Nanobody variants against a polyketide cyclase/dehydrase/lipid transport protein

The target is a polyketide cyclase/dehydrase/lipid transport protein from Pseudomonadota.

Target sequence: MSAWSKSYSHDIEAESSVVWSVLIDTATWKDWNAGVKSIQIEGDFIAGTHFAMELPDGDIIHSKLVSVVAQQRFTDESKLGETIIQVEHRIEPIAENKTRVIYAIDVRGPESQVIGEAVSEDFPSVMENLGKYIAHKRN

Starting nanobody sequence: QLQLVESGGGLVQAGGSMRLSCAASRNGNFAYSGWHRQAPGKQRELVAKILLGEIKYADSVKGRFTISRDNTKNTVYLQMNSLKVEDTAVYYCAARTMGSEGKYWGQGTQVTVSS

Every structure and every effect on binding described here is predicted by computation, not measured.

For the p.Leu51Trp variant, the predicted strength of binding shrinks sharply from the starting baseline. Leu51, in the binder's CDR2 loop, rests against target Asp59, but with tryptophan the binder has no reliable placement. The large indole may not fit there, and leucine stays.

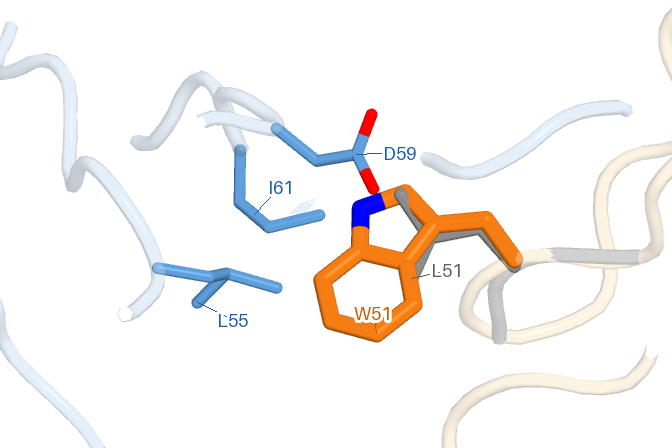
The p.Leu51Trp variant on the earlier pose, with the old side chain gray, the new one orange and target Leu55, Asp59 and Ile61 blue. The close-ups each come from a single predicted structure, whose polar contacts are dashed; the text goes by what most predictions agree on, which may be fewer bonds.

Against the baseline, p.Leu52Phe/p.Gly99Gln is predicted to make a far poorer binder. CDR2 Leu52 sits among hydrophobic target residues Ile61, Leu80 and Val119, while CDR3 Gly99 grazes target Ala34 and Asp122. The variant's pose is uncertain. Phenylalanine may crowd the patch, but the effects cannot be separated, and both substitutions are dropped.

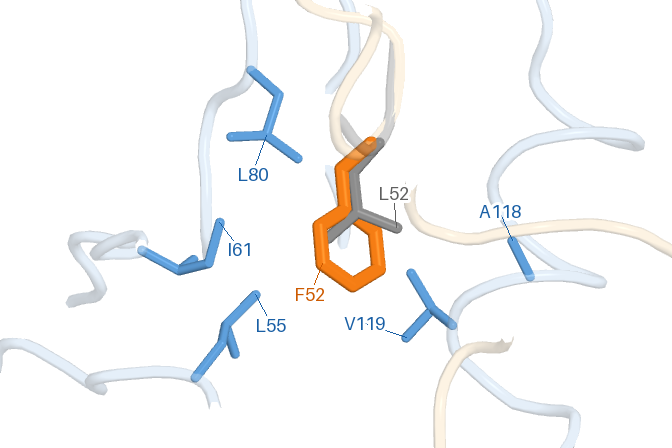
The p.Leu52Phe substitution on the earlier pose, with target Ile61, Leu80 and Val119.

For p.Leu51Gln/p.Thr97Tyr, the model expects binding to fall. The binder adopts a different pose, in which position 51 leaves target Asp59 and only brushes Lys137. CDR3 position 97 loses its faint contact with target Glu121. The baseline stands.

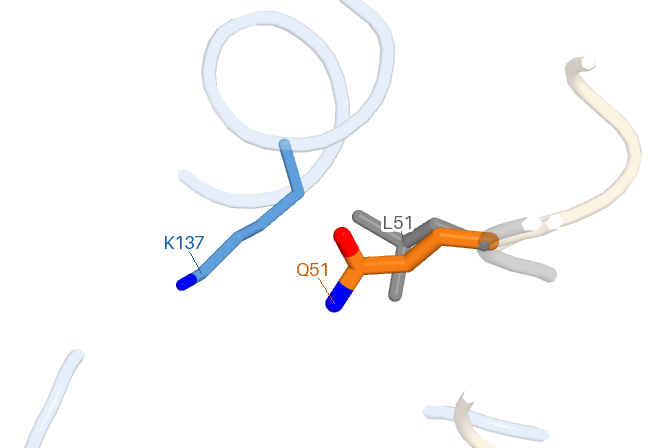
The p.Leu51Gln substitution near target Lys137, with the old binder laid onto the new pose.

The modelled interaction of the p.Asn29Tyr/p.Lys103Arg variant loses much of the baseline's strength. CDR1 Asn29 lies against target Glu117 and Glu121, on a helix, and CDR3 Lys103 forms a salt bridge with target Asp57. Although arginine preserves the charge, no dependable pose emerges to explain the loss, and neither substitution is kept.

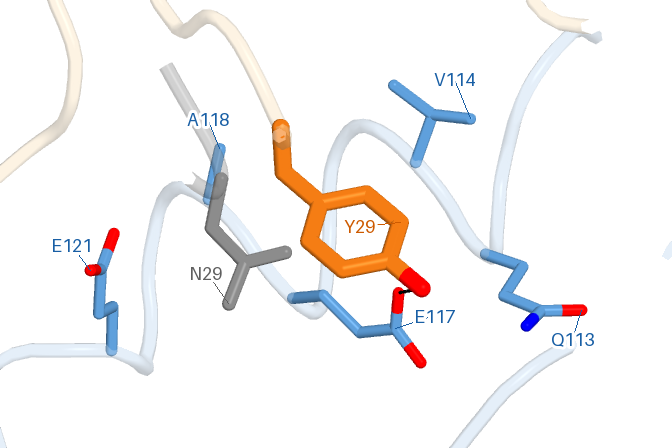
The p.Asn29Tyr substitution with target Val114, Glu117 and Glu121.

Were the binder to take on p.Glu54Asp/p.Ser100Gln, the predicted result would be improved binding. In CDR2, the shorter Asp54 only skims target Leu80 and Gly81, where glutamate packed against Leu80. CDR3 position 100 still grazes target Pro56. The gains lie elsewhere: framework Arg69 pairs with target Glu111, and CDR3 Arg96 with target Asp59. These salt bridges plausibly outweigh binder Leu52 losing target Ile61. Both substitutions enter the baseline, with neither singled out as the cause.

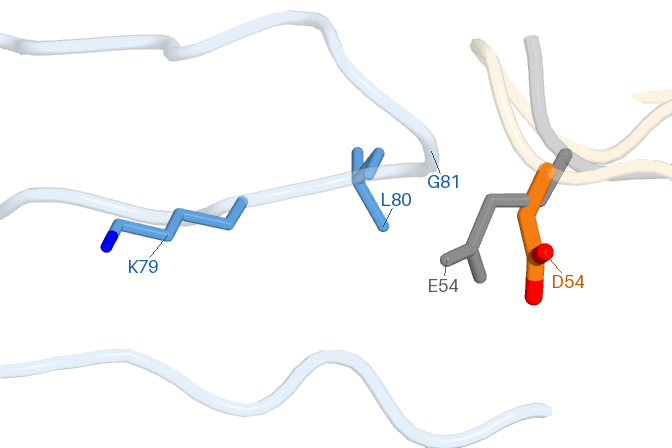
The p.Glu54Asp substitution with target Lys79, Leu80 and Gly81.

For the p.Thr97Arg/p.Glu101Tyr variant, computed binding strength shrinks greatly. In CDR3, Thr97 and Glu101 make only glancing contact with target Glu121 and Pro56, respectively, yet the variant cannot be placed with confidence. Such light contacts do not explain the loss, and the pair is set aside.

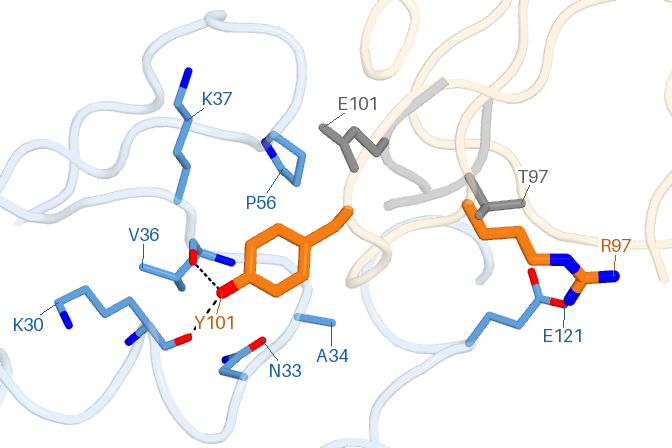
The p.Thr97Arg/p.Glu101Tyr substitutions with target Ala34, Pro56 and Glu121.

Against the baseline, p.Gly99Tyr is predicted to make a better binder. Glycine, lacking a side chain, scarcely reaches the target. Tyrosine packs against target Gly35, Leu55, Val119, Glu121 and Asp122 and hydrogen-bonds to the Val119 backbone. Next door, binder Met98 trades target Asp122 for the nonpolar Ile61, Ala118 and Val119. The ring appears to fill vacant space while offering a polar tip, and Tyr99 is carried forward.

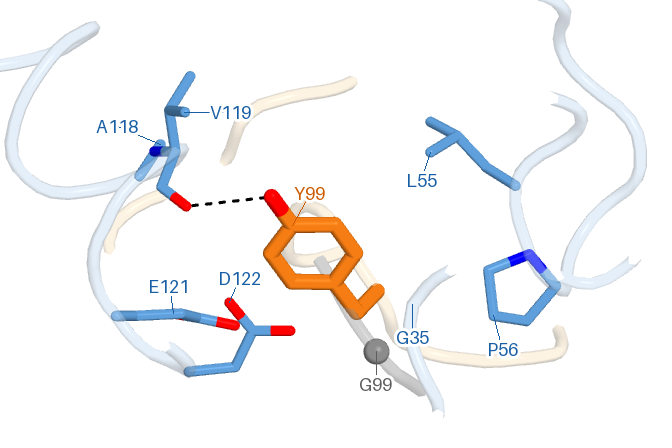
The p.Gly99Tyr substitution with target Gly35, Leu55, Val119, Glu121 and Asp122.

For p.Leu51Phe/p.Gly102Glu, the model expects binding to fall steeply. Phe51 keeps leucine's contacts with target Asp59 and Ile61 and adds Leu55. In CDR3, however, the backbone hydrogen bond from Gly102 to target Asp57 disappears, and Glu102 finds no stable partner. Glutamate may be repelled by this acidic loop or disfavor a backbone shape that glycine allows, though its effect is not isolated. Neither substitution is retained.

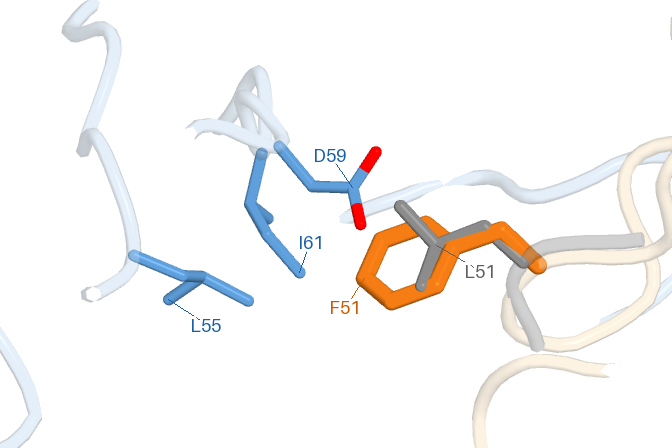
The p.Leu51Phe substitution with target Leu55, Asp59 and Ile61.

The modelled interaction of the p.Tyr99Arg/p.Gln100Phe variant is far weaker than the baseline's. Arg99 forms a salt bridge with target Glu121 but gives up tyrosine's broad packing and hydrogen bond. Position 100 goes from brushing target Asp57 to lying against Leu55 and Pro56, while binder Met98 loses target Leu55, Ile61 and Ala118. The new contacts seem a poor exchange for the lost packing, and the baseline stays.

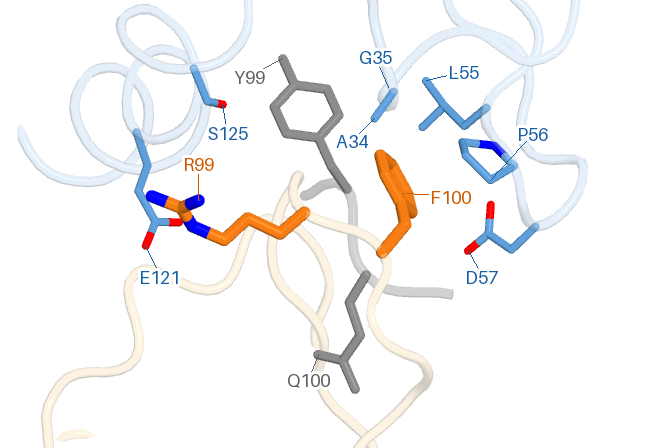
The p.Tyr99Arg/p.Gln100Phe substitutions with target Leu55, Pro56 and Glu121.

Were the binder to take on p.Ser33Gln/p.Gln100Lys, binding would be expected to improve. CDR1 position 33 has no consistent target contact before or after, and position 100 merely moves its light touch from target Asp57 to Pro56. Elsewhere, binder Asn29, Tyr32 and Tyr99 gain packing against target Glu121, Asp59 and Ala34, respectively. Tyr99 lets go of target Gly35 and Leu55, and Met98 of target Ala118. The benefit may be indirect, from loop adjustment or added positive charge near an acidic surface. Both substitutions join the baseline.

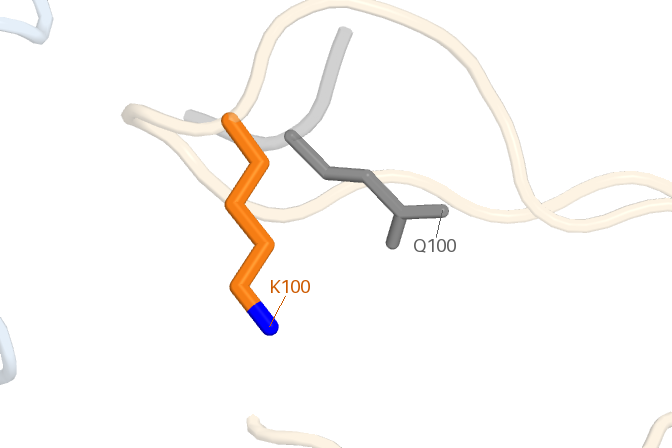
The p.Gln100Lys substitution, with no target residue near enough to draw.

For the p.Leu51Ile/p.Glu101Asp variant, predicted binding strength shrinks drastically. Binder Leu51 leans on target Asp59, and Glu101 skims target Pro56 and Asp57. Both substitutions are conservative, yet no trustworthy pose remains. Branching nearer the backbone or a shorter acid may disturb the loops, and both are discarded.

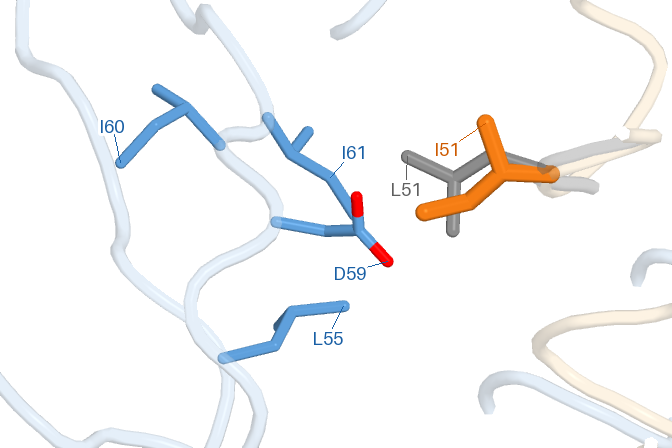
The p.Leu51Ile substitution on the earlier pose, with target Leu55, Asp59, Ile60 and Ile61.

Against the baseline, p.Arg96Ser/p.Glu101Thr is predicted to leave a much poorer binder. Binder Arg96 packs against target Leu55 and Asp57 and forms salt bridges with Asp57 and Asp59, whereas Glu101 is peripheral. Serine has neither arginine's reach nor its charge, which may be why the pose becomes uncertain, though threonine could contribute. The pair is dropped.

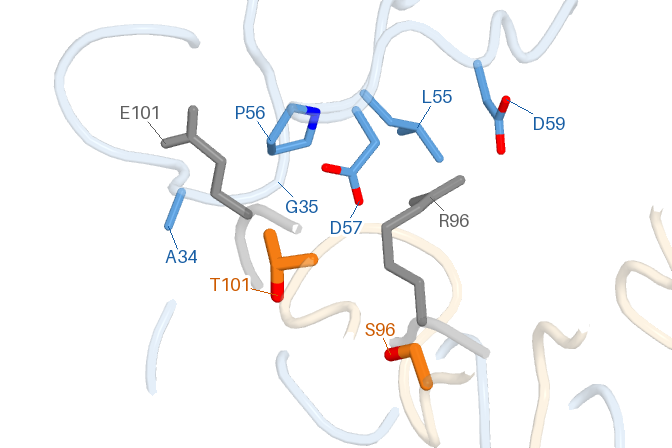
The p.Arg96Ser/p.Glu101Thr substitutions with target Leu55, Pro56, Asp57 and Asp59.

For p.Tyr32Lys/p.Arg96Tyr, the model expects binding to fall a long way. The binder gives up both the CDR1 ring resting on target Asp59 and the arginine bridging Asp57 and Asp59, and it cannot be reliably positioned. A positive charge at 32 apparently does not replace the one at 96. The baseline is unchanged.

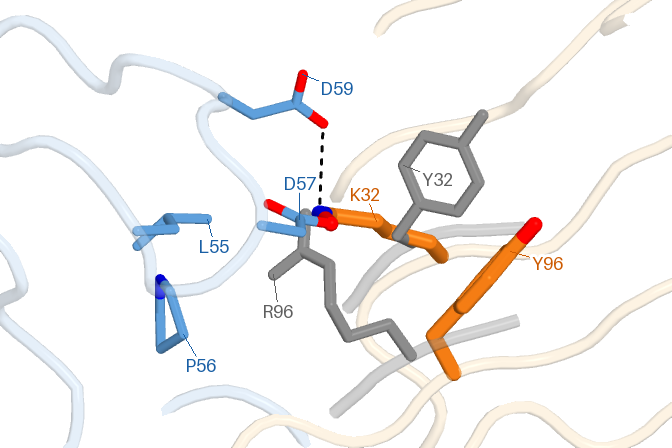
The p.Tyr32Lys/p.Arg96Tyr substitutions with target Leu55, Pro56, Asp57 and Asp59.

The computed interaction of the p.Tyr32Lys/p.Tyr99Trp variant loses a great deal of strength against the baseline. Lys32 replaces packing against target Asp59 with salt bridges to Asp57 and Asp59, but binder Arg96 loses its bridge to Asp59 and Lys103 its bridge to Asp57, suggesting competition for the same carboxylates. Trp99 keeps target Asp122 but not Ala34 or Glu121, and binder Met98 loses target Ile61. Either substitution could be responsible, and neither is kept.

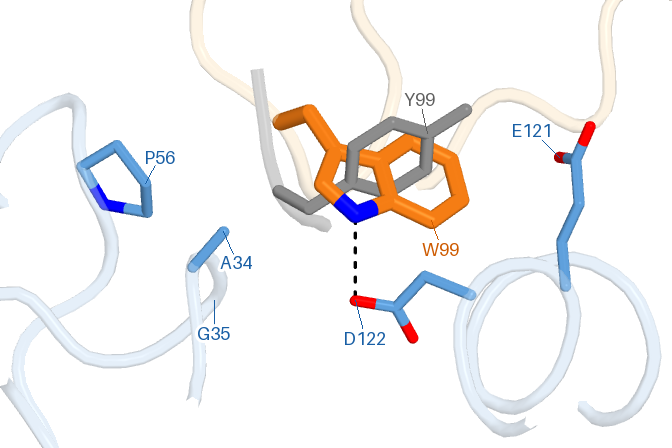
The p.Tyr99Trp substitution with target Ala34, Glu121 and Asp122.

Were the binder to take on p.Asn29Asp/p.Glu101Gly, the predicted result would be a large loss of binding. Position 29 comes away from target Glu121, possibly through charge repulsion, and position 101 retains only a faint contact with target Asp57. The pose shifts: binder Leu51, Leu52 and Met98 pick up target Leu80, Ala118 and Glu121, respectively, while Tyr32, Lys49 and Leu51 all lose target Asp59. The pair is not adopted.

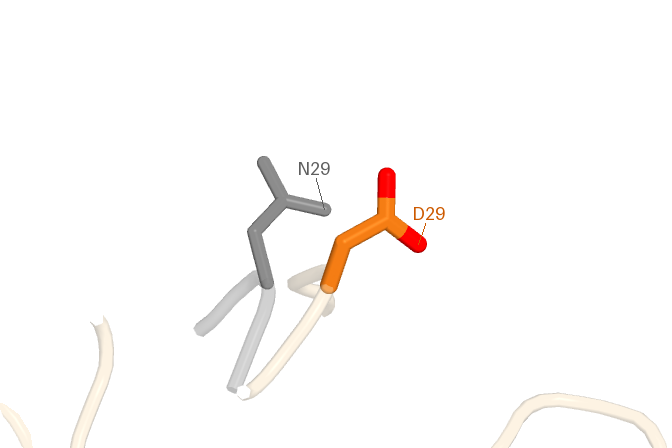
The p.Asn29Asp substitution, with the old binder laid onto the new pose and no target residue near enough to draw.

The best design overall is p.Ser33Gln/p.Glu54Asp/p.Gly99Tyr/p.Ser100Lys, which has a confidently modelled interface and is predicted to bind far better than the start.

Final sequence: QLQLVESGGGLVQAGGSMRLSCAASRNGNFAYQGWHRQAPGKQRELVAKILLGDIKYADSVKGRFTISRDNTKNTVYLQMNSLKVEDTAVYYCAARTMYKEGKYWGQGTQVTVSS

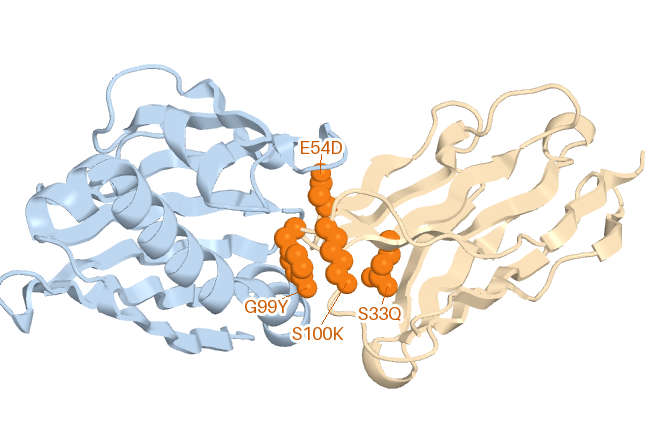
The final complex, with the target pale blue, the binder pale orange and side chains that differ from the start as orange spheres.

The predictions favor a binder that meets this target's acidic residues with well-placed positive charges. Binder Lys49, Arg96 and Lys103 engage target Asp57 and Asp59, supported by Tyr32, Leu51 and the Gly102 backbone. From the framework, Arg69 pairs with target Glu111, and Asn71 hydrogen-bonds to it.

They also favor aliphatic side chains on the hydrophobic surface, with binder Leu52 against target Leu80, Ile115 and Val119, and Met98 against target Leu55 and Ile61. Tyrosine at binder position 99 is the only gain traced to a single substitution. Neutral Asn29 suits its place beside target Glu121, while binder Gln33, Asp54 and Lys100 are supported only as members of pairs.

The clearest thing to avoid in the binder is tryptophan at 51. Every other replacement of Leu51, and every replacement of Arg96 or Glu101, also comes with weaker predicted binding, as do acids at 29 or 102, lysine at 32, and arginine or tryptophan at 99. Each of these appears alongside a second substitution, so its individual cost remains uncertain.